# Minibinder mutations against a CoA-binding protein

The target was a CoA-binding protein from a Gemmatimonadota bacterium.

Target sequence: MGEVHHIAVVGLSRNLEKPARRVPSYLAAKGYDVIPVNPNAERLLGRVSSPNLESVKGTIDLVLIFRPDADAGSLIEQAVHHPEKPAIWLQTGIRSVPEVDAARAEGRTVVQDLCIFRVHRALMD

Starting binder: QERTREEFQELLIEAVEQFRREGRNEDREEYLEEMAEKFLKKRKRFGISEEEVKQKFWLAMRLSLKPERKR

Here is the predicted structure of the unmutated complex.
């Protein structure tokens, strides 16, 4: 598994007060290539938003998911079948998703129930 | 419960930070397995599998692999 640079963020929010907006904004400010995936927005973080993960072209190192447990399973499956074979990160509160075990069996690195912002801050400060 | 899960996250983040400060090379899978095993040895009360911890350490370290050197 190489470096993480290209991060597709599923469920990136328009709402400046939500973690689903603030965390991706932090990552973009730190130089990551944050690729917004939100079918209900045309543009996010100065970028064209993709309607779904399948339509994201180019390199994806990591899929970062801010969707509830009920939606997360299909998103994990989409990431597993994505040609770029990205690692998968489920944000805080998203856990015990049955598809996590299946994704790991397919060789994907999967993190669940952990805040990428807190981890990144600890690593860089 | 929620408090227990938050406590686990805080301890894991502290462990990641400690490993970074120690300057360990993170590209060796054996090292990551050793760290996960040691982390869990004293923290079995959380009921988290060794695989779960290894995945967290592995991906967390990939976020920090390249503090670029200018040029």
């Amino acid at each position: 598994m190489g470096e993480v640079h290209h991060i597709a963020v599923v469920g990136l929010s328009r709402n400046l007060e939500k973690p689903a907006r603030r965390v991706p904004s932090y990552l973009a400010a730190k130089g990551y290539d944050v690729i917004p995936v939100n079918p209900n927005a045309e543009r996010l973080l100065g970028r064209v938003s993709s309607p779904n993960l399948e339509s994201v072209k180019g390199t994806i190192d990591l899929v970062l998911i801010f969707r509830p447990d009920a939606d997360a399973g299909s998103l994990i499956e989409q990431a597993v079948h994505h040609p770029e074979k990205p690692a998968i990160w489920l944000q805080t509160g998203i856990r015990s998703v049955p598809e996590v075990d299946a994704a790991r069996a397919e060789g994907r690195t999967v993190v669940q129930d952990l805040c990428i912002f807190r981890v990144h801050r600890a690593l860089m400060d | 419960q929620e408090r227990t899960r938050e406590e686990f996250q805080e301890l894991l983040i502290e462990a990641v930070e400690q490993f970074r400060r120690e300057g360990r090379n993170e590209d060796r899978e054996e090292y990551l397995e050793e760290m996960a095993e040691k982390f869990l040895k004293k923290r079995k009360r959380f009921g988290i599998s060794e695989e779960e911890v290894k995945q967290k350490f592995w991906l967390a370290m990939r976020l920090s692999l390249k503090p670029e050197r200018k040029r």

All structures and binding effects here are model predictions, and experiments might show otherwise.

## Helices 1 and 3 along the target's strands

The first variant was R5Q/L59Y. Binder Arg5 formed a salt bridge with target Asp113 and lay against Arg95, while binder Leu59 sat among target Leu62, Ala87, Trp89, Thr109 and Val111. The variant was predicted to bind worse than the starting design, which remained the reference. It had no reliable pose, but tyrosine may have been too large for that mostly hydrophobic pocket.

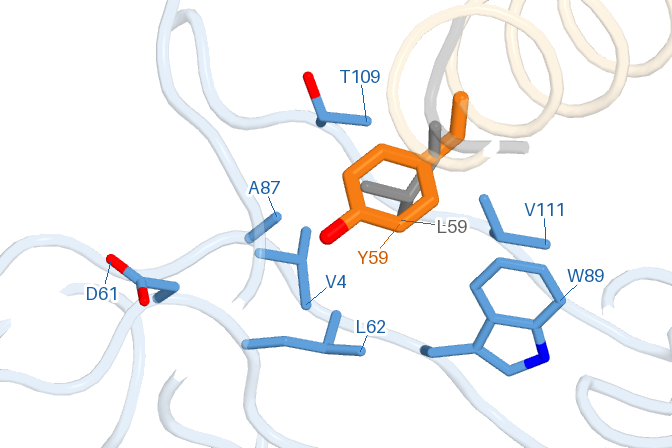
L59Y, with the old side chain gray, the new one orange, and target residues including Leu62, Trp89 and Val111 blue. Only one of the repeated predictions is pictured each time, with dashes for its possible hydrogen bonds; the text counts only contacts that most of the models share.

R5K/L12K changed Arg5 again, along with binder Leu12, which rested on target Leu114. The computed verdict was strongly destabilizing for binding, and the binder could not be placed with confidence. Position 5 kept its charge, so I suspected the lysine beside target Leu114, though either mutation could have contributed.

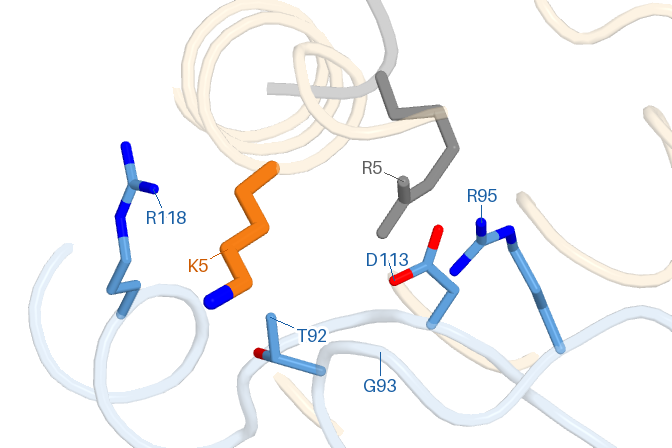
R5K laid onto the reference pose, near target Arg95, Asp113 and Arg118.

In E17D/E52Y, binder Glu17 had only grazed target Ala122, whereas binder Glu52 had paired with target Arg104 and hydrogen-bonded to Gln112. The variant was expected to be much less able to bind. No dependable complex emerged; perhaps an aromatic ring fitted poorly between those polar side chains.

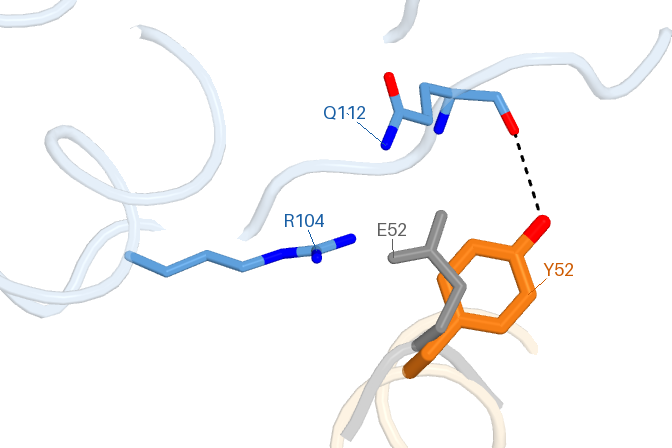
E52Y beside target Arg104 and Gln112.

R5M/L59H replaced both the binder's salt bridge partner for target Asp113 and its pocket leucine. Modelled with the target, it seemed a far weaker binder and had no trustworthy pose. Methionine cannot form a salt bridge, and histidine is polar for such a pocket, so both were plausible causes.

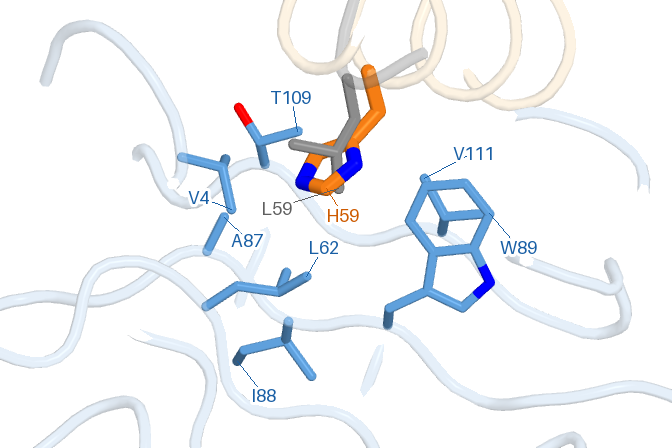
L59H among target Leu62, Ala87, Trp89 and Val111.

E17D/A60S combined the shorter acid near target Ala122 with a mutation of binder Ala60, which brushed target Val119 and Leu123. It was predicted to bind about as well and was not kept. Both new residues made only glancing contacts, and binder Arg62 gained a backbone hydrogen bond with target Val4. The tolerance of E17D here pointed to E52Y as the earlier problem.

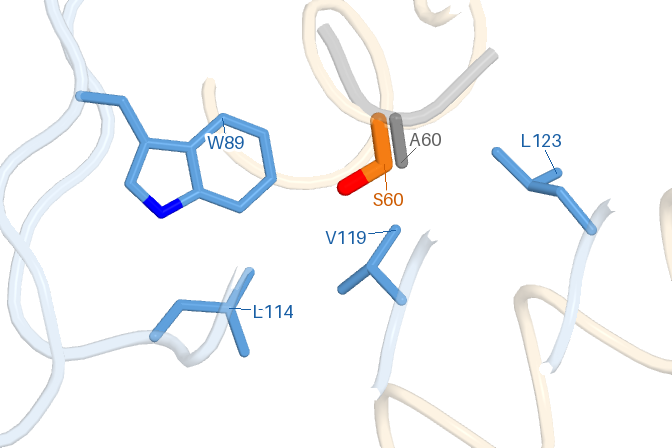
A60S near target Trp89, Leu114, Val119 and Leu123.

I13T/E52D altered binder Ile13, which leaned on target Arg118, and shortened the acid facing target Arg104. The mutations were computed to destabilize binding, leaving the pose uncertain. Threonine offers less hydrophobic surface and aspartate less reach, but their effects could not be separated.

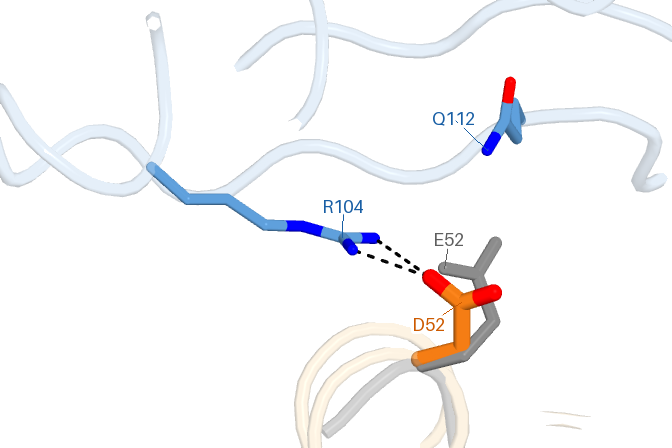
E52D with target Arg104 and Gln112.

## Helix 3 and the loop beyond it

K56L/K66F replaced two binder lysines. Lys56 lay against target Val111 and Leu114 and hydrogen-bonded to the Gln112 backbone; Lys66, in the binder's loop, scarcely reached target Glu3. The variant was predicted to be far better able to bind and became the reference.

Leu56 kept the hydrophobic contacts without the hydrogen bond, and Phe66 settled against target His5, Gly31 and Tyr32. On helix 1, binder Gln9 gained a hydrogen bond to target Asp113, while binder Ile13 and Val16 reached target Leu114 and Val119, respectively. Binder Glu52 lost its hydrogen bond, and binder Ser64 its packing against target Leu123. Nonpolar side chains probably suited these surfaces, though neither mutation could be credited alone.

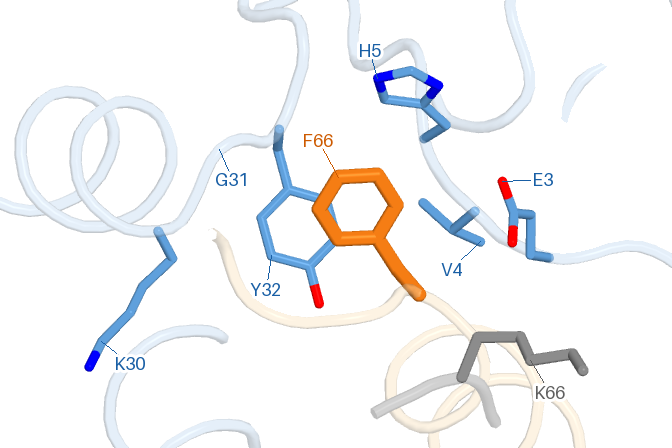
K66F beside target Glu3, His5, Gly31 and Tyr32.

Next came Q55Y/R62D. Binder Gln55 touched target Arg104 and Thr109 and hydrogen-bonded to the Val110 backbone. Binder Arg62 lay on target Met1 and Val4, with hydrogen bonds to the backbones of Gly2 and Val4. The modelled variant appeared much weaker, with no convincing pose. Added bulk at 55, or a short acid near target Glu3 and Asp61, may have disrupted this backbone recognition.

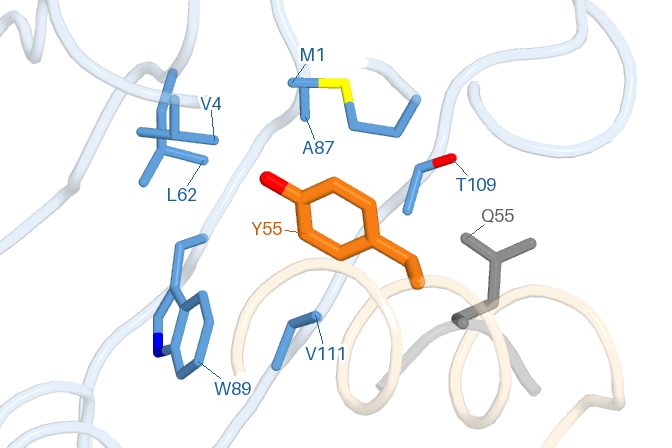
Q55Y with target Ala87, Trp89, Thr109 and Val111.

## Contacts near the target's two ends

In V16L/D27N, binder Val16 had nestled against target Val119, Ala122 and Leu123, and binder Asp27 had touched target Met1. Predicted binding was about the same, and the reference stayed. Leu16 retained target Ala122 and Leu123, while Asn27 made no lasting contact. Among other shifts, binder Glu52 lost its salt bridge, suggesting that this pairing was dispensable here.

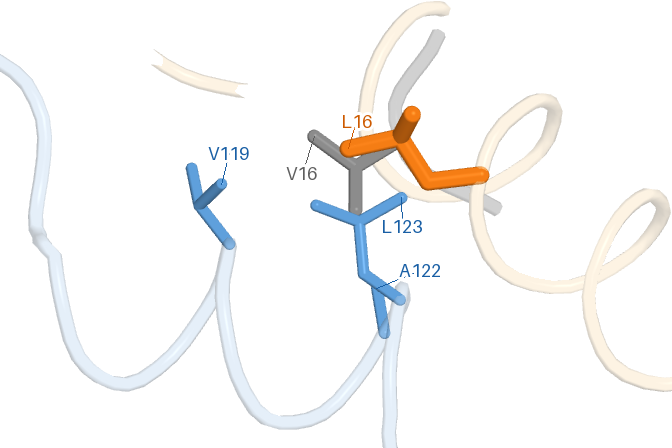
V16L, with the old binder laid onto the new pose, near target Val119, Ala122 and Leu123.

V16E/R62F changed that same valine and the arginine lying along the target's N-terminus. The prediction was a large destabilization of binding, without a reliable placement. Glutamate would have brought charge to a nonpolar patch, and phenylalanine lacks arginine's hydrogen-bonding groups; either might have been responsible.

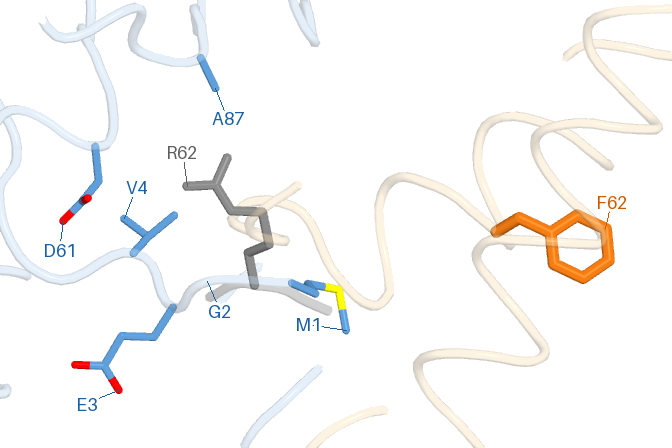
R62F laid onto the reference pose, beside target Met1, Gly2, Glu3 and Val4.

I13V/E37R trimmed binder Ile13, by then touching target Leu114, Arg118 and Val119, and reversed the charge of binder Glu37, which had no persistent partner. The variant was expected to be just as able to bind and was not carried forward. Val13 kept only target Arg118, and Arg37 stayed unengaged. A smaller hydrophobic residue apparently sufficed in this setting.

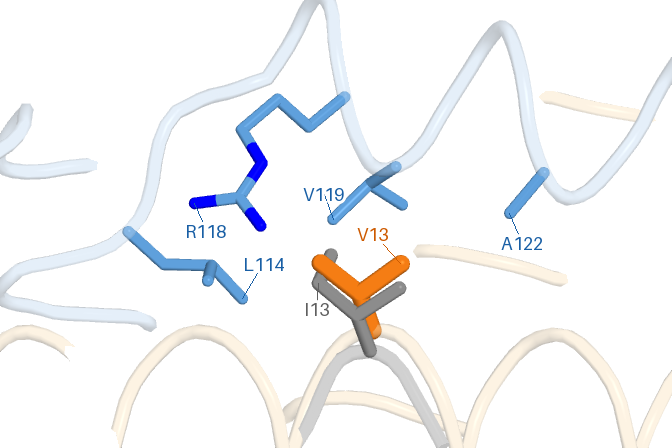
I13V facing target Leu114, Arg118 and Val119.

E51G/W58I replaced binder Glu51, which had no stable target contact, and binder Trp58, which lay on target Met1 and Thr109. Modelled in complex, it seemed a stronger binder and became the reference. Gly51 remained unengaged, Ile58 kept only target Thr109, and binder Leu32 now met target Met1. Removing the bulky indole may have let helix 2 approach, although the contacts did not establish which mutation helped.

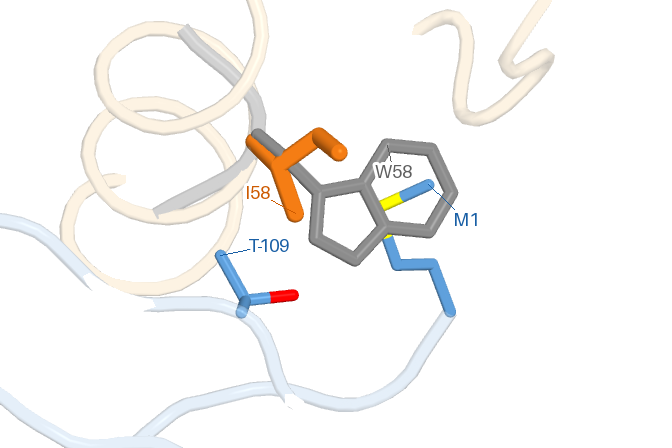
W58I beside target Met1 and Thr109.

## The target's C-terminal helix

E17K/S64F changed two lightly engaged binder residues, Glu17 near target Ala122 and Ser64 near target Met124. The variant was predicted to bind far worse and had no credible pose. Such slight original contacts did not explain the loss, but phenylalanine may have needed more room than serine left.

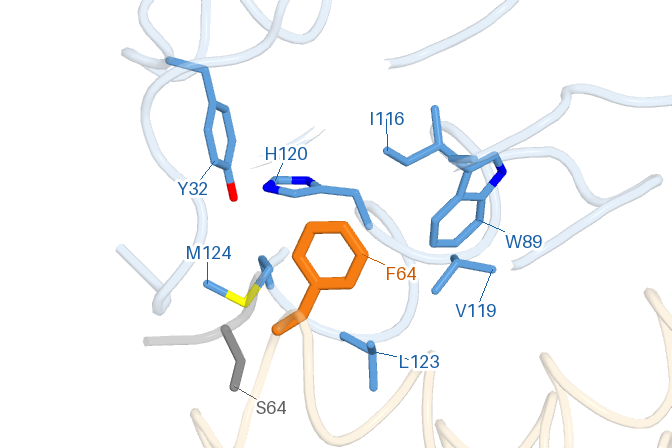
S64F among target Tyr32, Trp89, His120, Leu123 and Met124.

I13V/E30S again shortened the isoleucine facing target Leu114, Arg118 and Val119, this time also replacing binder Glu30, which lacked a regular contact. The computed effect was destabilizing for binding. Val13 again held only target Arg118, and Ser30 found no partner. Binder Arg5 and Leu32 lost their packing against target Arg95 and Met1, respectively. Since I13V had been tolerated before, E30S or the changed reference may have made the difference.

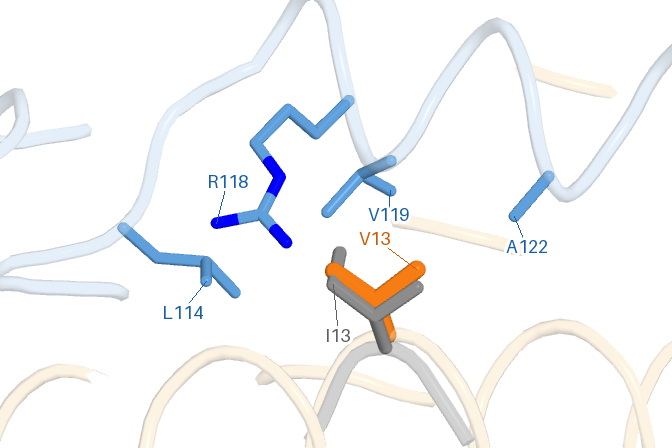
I13V with target Leu114, Arg118, Val119 and Ala122.

## The target's N-terminus and the Trp89 pocket

F19W/R62Y enlarged binder Phe19, which rested on target Leu123, and replaced the arginine contacting target Met1, Gly2 and Val4. It was expected to leave the binder much less able to bind. Trp19 kept its partner. Tyr62 lay on target Gly2 and Glu3 and retained the backbone bond with Val4, but lost the hydrogen bond to Gly2. Binder positions 32, 61 and 62 all stopped packing against target Met1, which probably outweighed gains elsewhere.

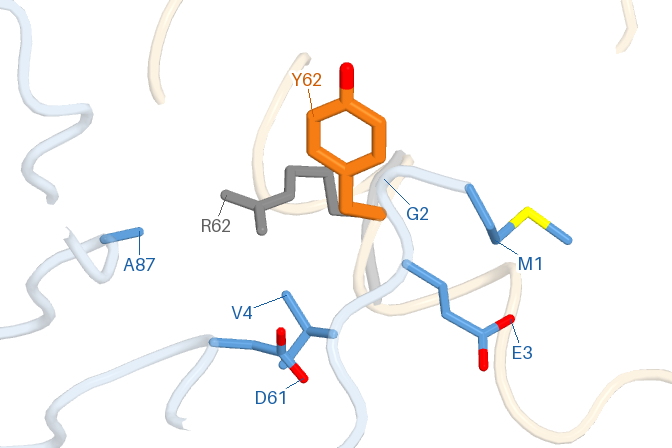
R62Y along target Met1, Gly2, Glu3 and Val4.

I13Q/L59F changed the isoleucine against target Leu114, Arg118 and Val119, and the leucine in the target's Trp89 pocket. The modelled variant looked far weaker and adopted a different pose. Gln13 held no consistent contact, while Phe59 kept target Trp89, Thr109 and Val111 but lost Leu62 and Ala87. The ring may have seated poorly, with polar glutamine also loosening helix 1.

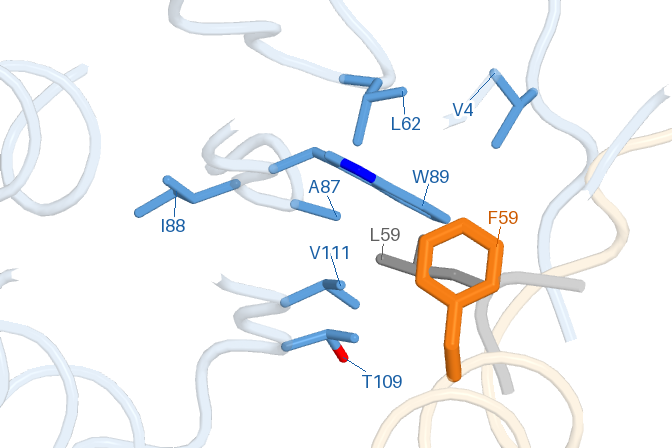
L59F among target Leu62, Ala87, Trp89, Thr109 and Val111.

## The whole interface

The best design carried E51G/K56L/W58I/K66F. It was predicted to bind far better than the start, with a confidently modelled interface.

Final binder: QERTREEFQELLIEAVEQFRREGRNEDREEYLEEMAEKFLKKRKRFGISEGEVKQLFILAMRLSLFPERKR

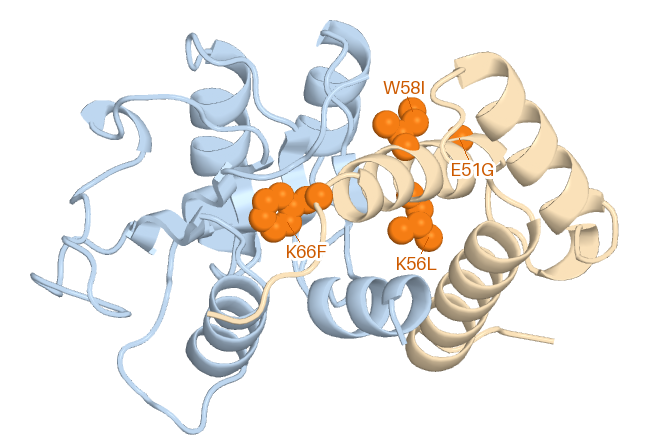
The final complex, with the target pale blue, the binder pale orange and the mutated side chains as orange spheres.

The predictions favored an aliphatic core on the binder: Leu59 and Leu63 around target Trp89, Leu56 on target Val111 and Leu114, and Leu12, Ile13 and Val16 along the target surface from Leu114 to Leu123. They also favored aromatic Phe66 near target Tyr32 and the smaller Ile58, although each arrived with a second mutation.

Around that core, the preferred design kept binder Gln55 and Arg62 hydrogen-bonded to the target backbone, with binder Arg5 and Arg20 paired to target Asp113 and Asp125. With the caution that mutations came in pairs, the predictions argued against rings at binder positions 52, 55, 59 and 64, polar or charged residues at 12, 13 and 16, and replacing Arg5 or Arg62.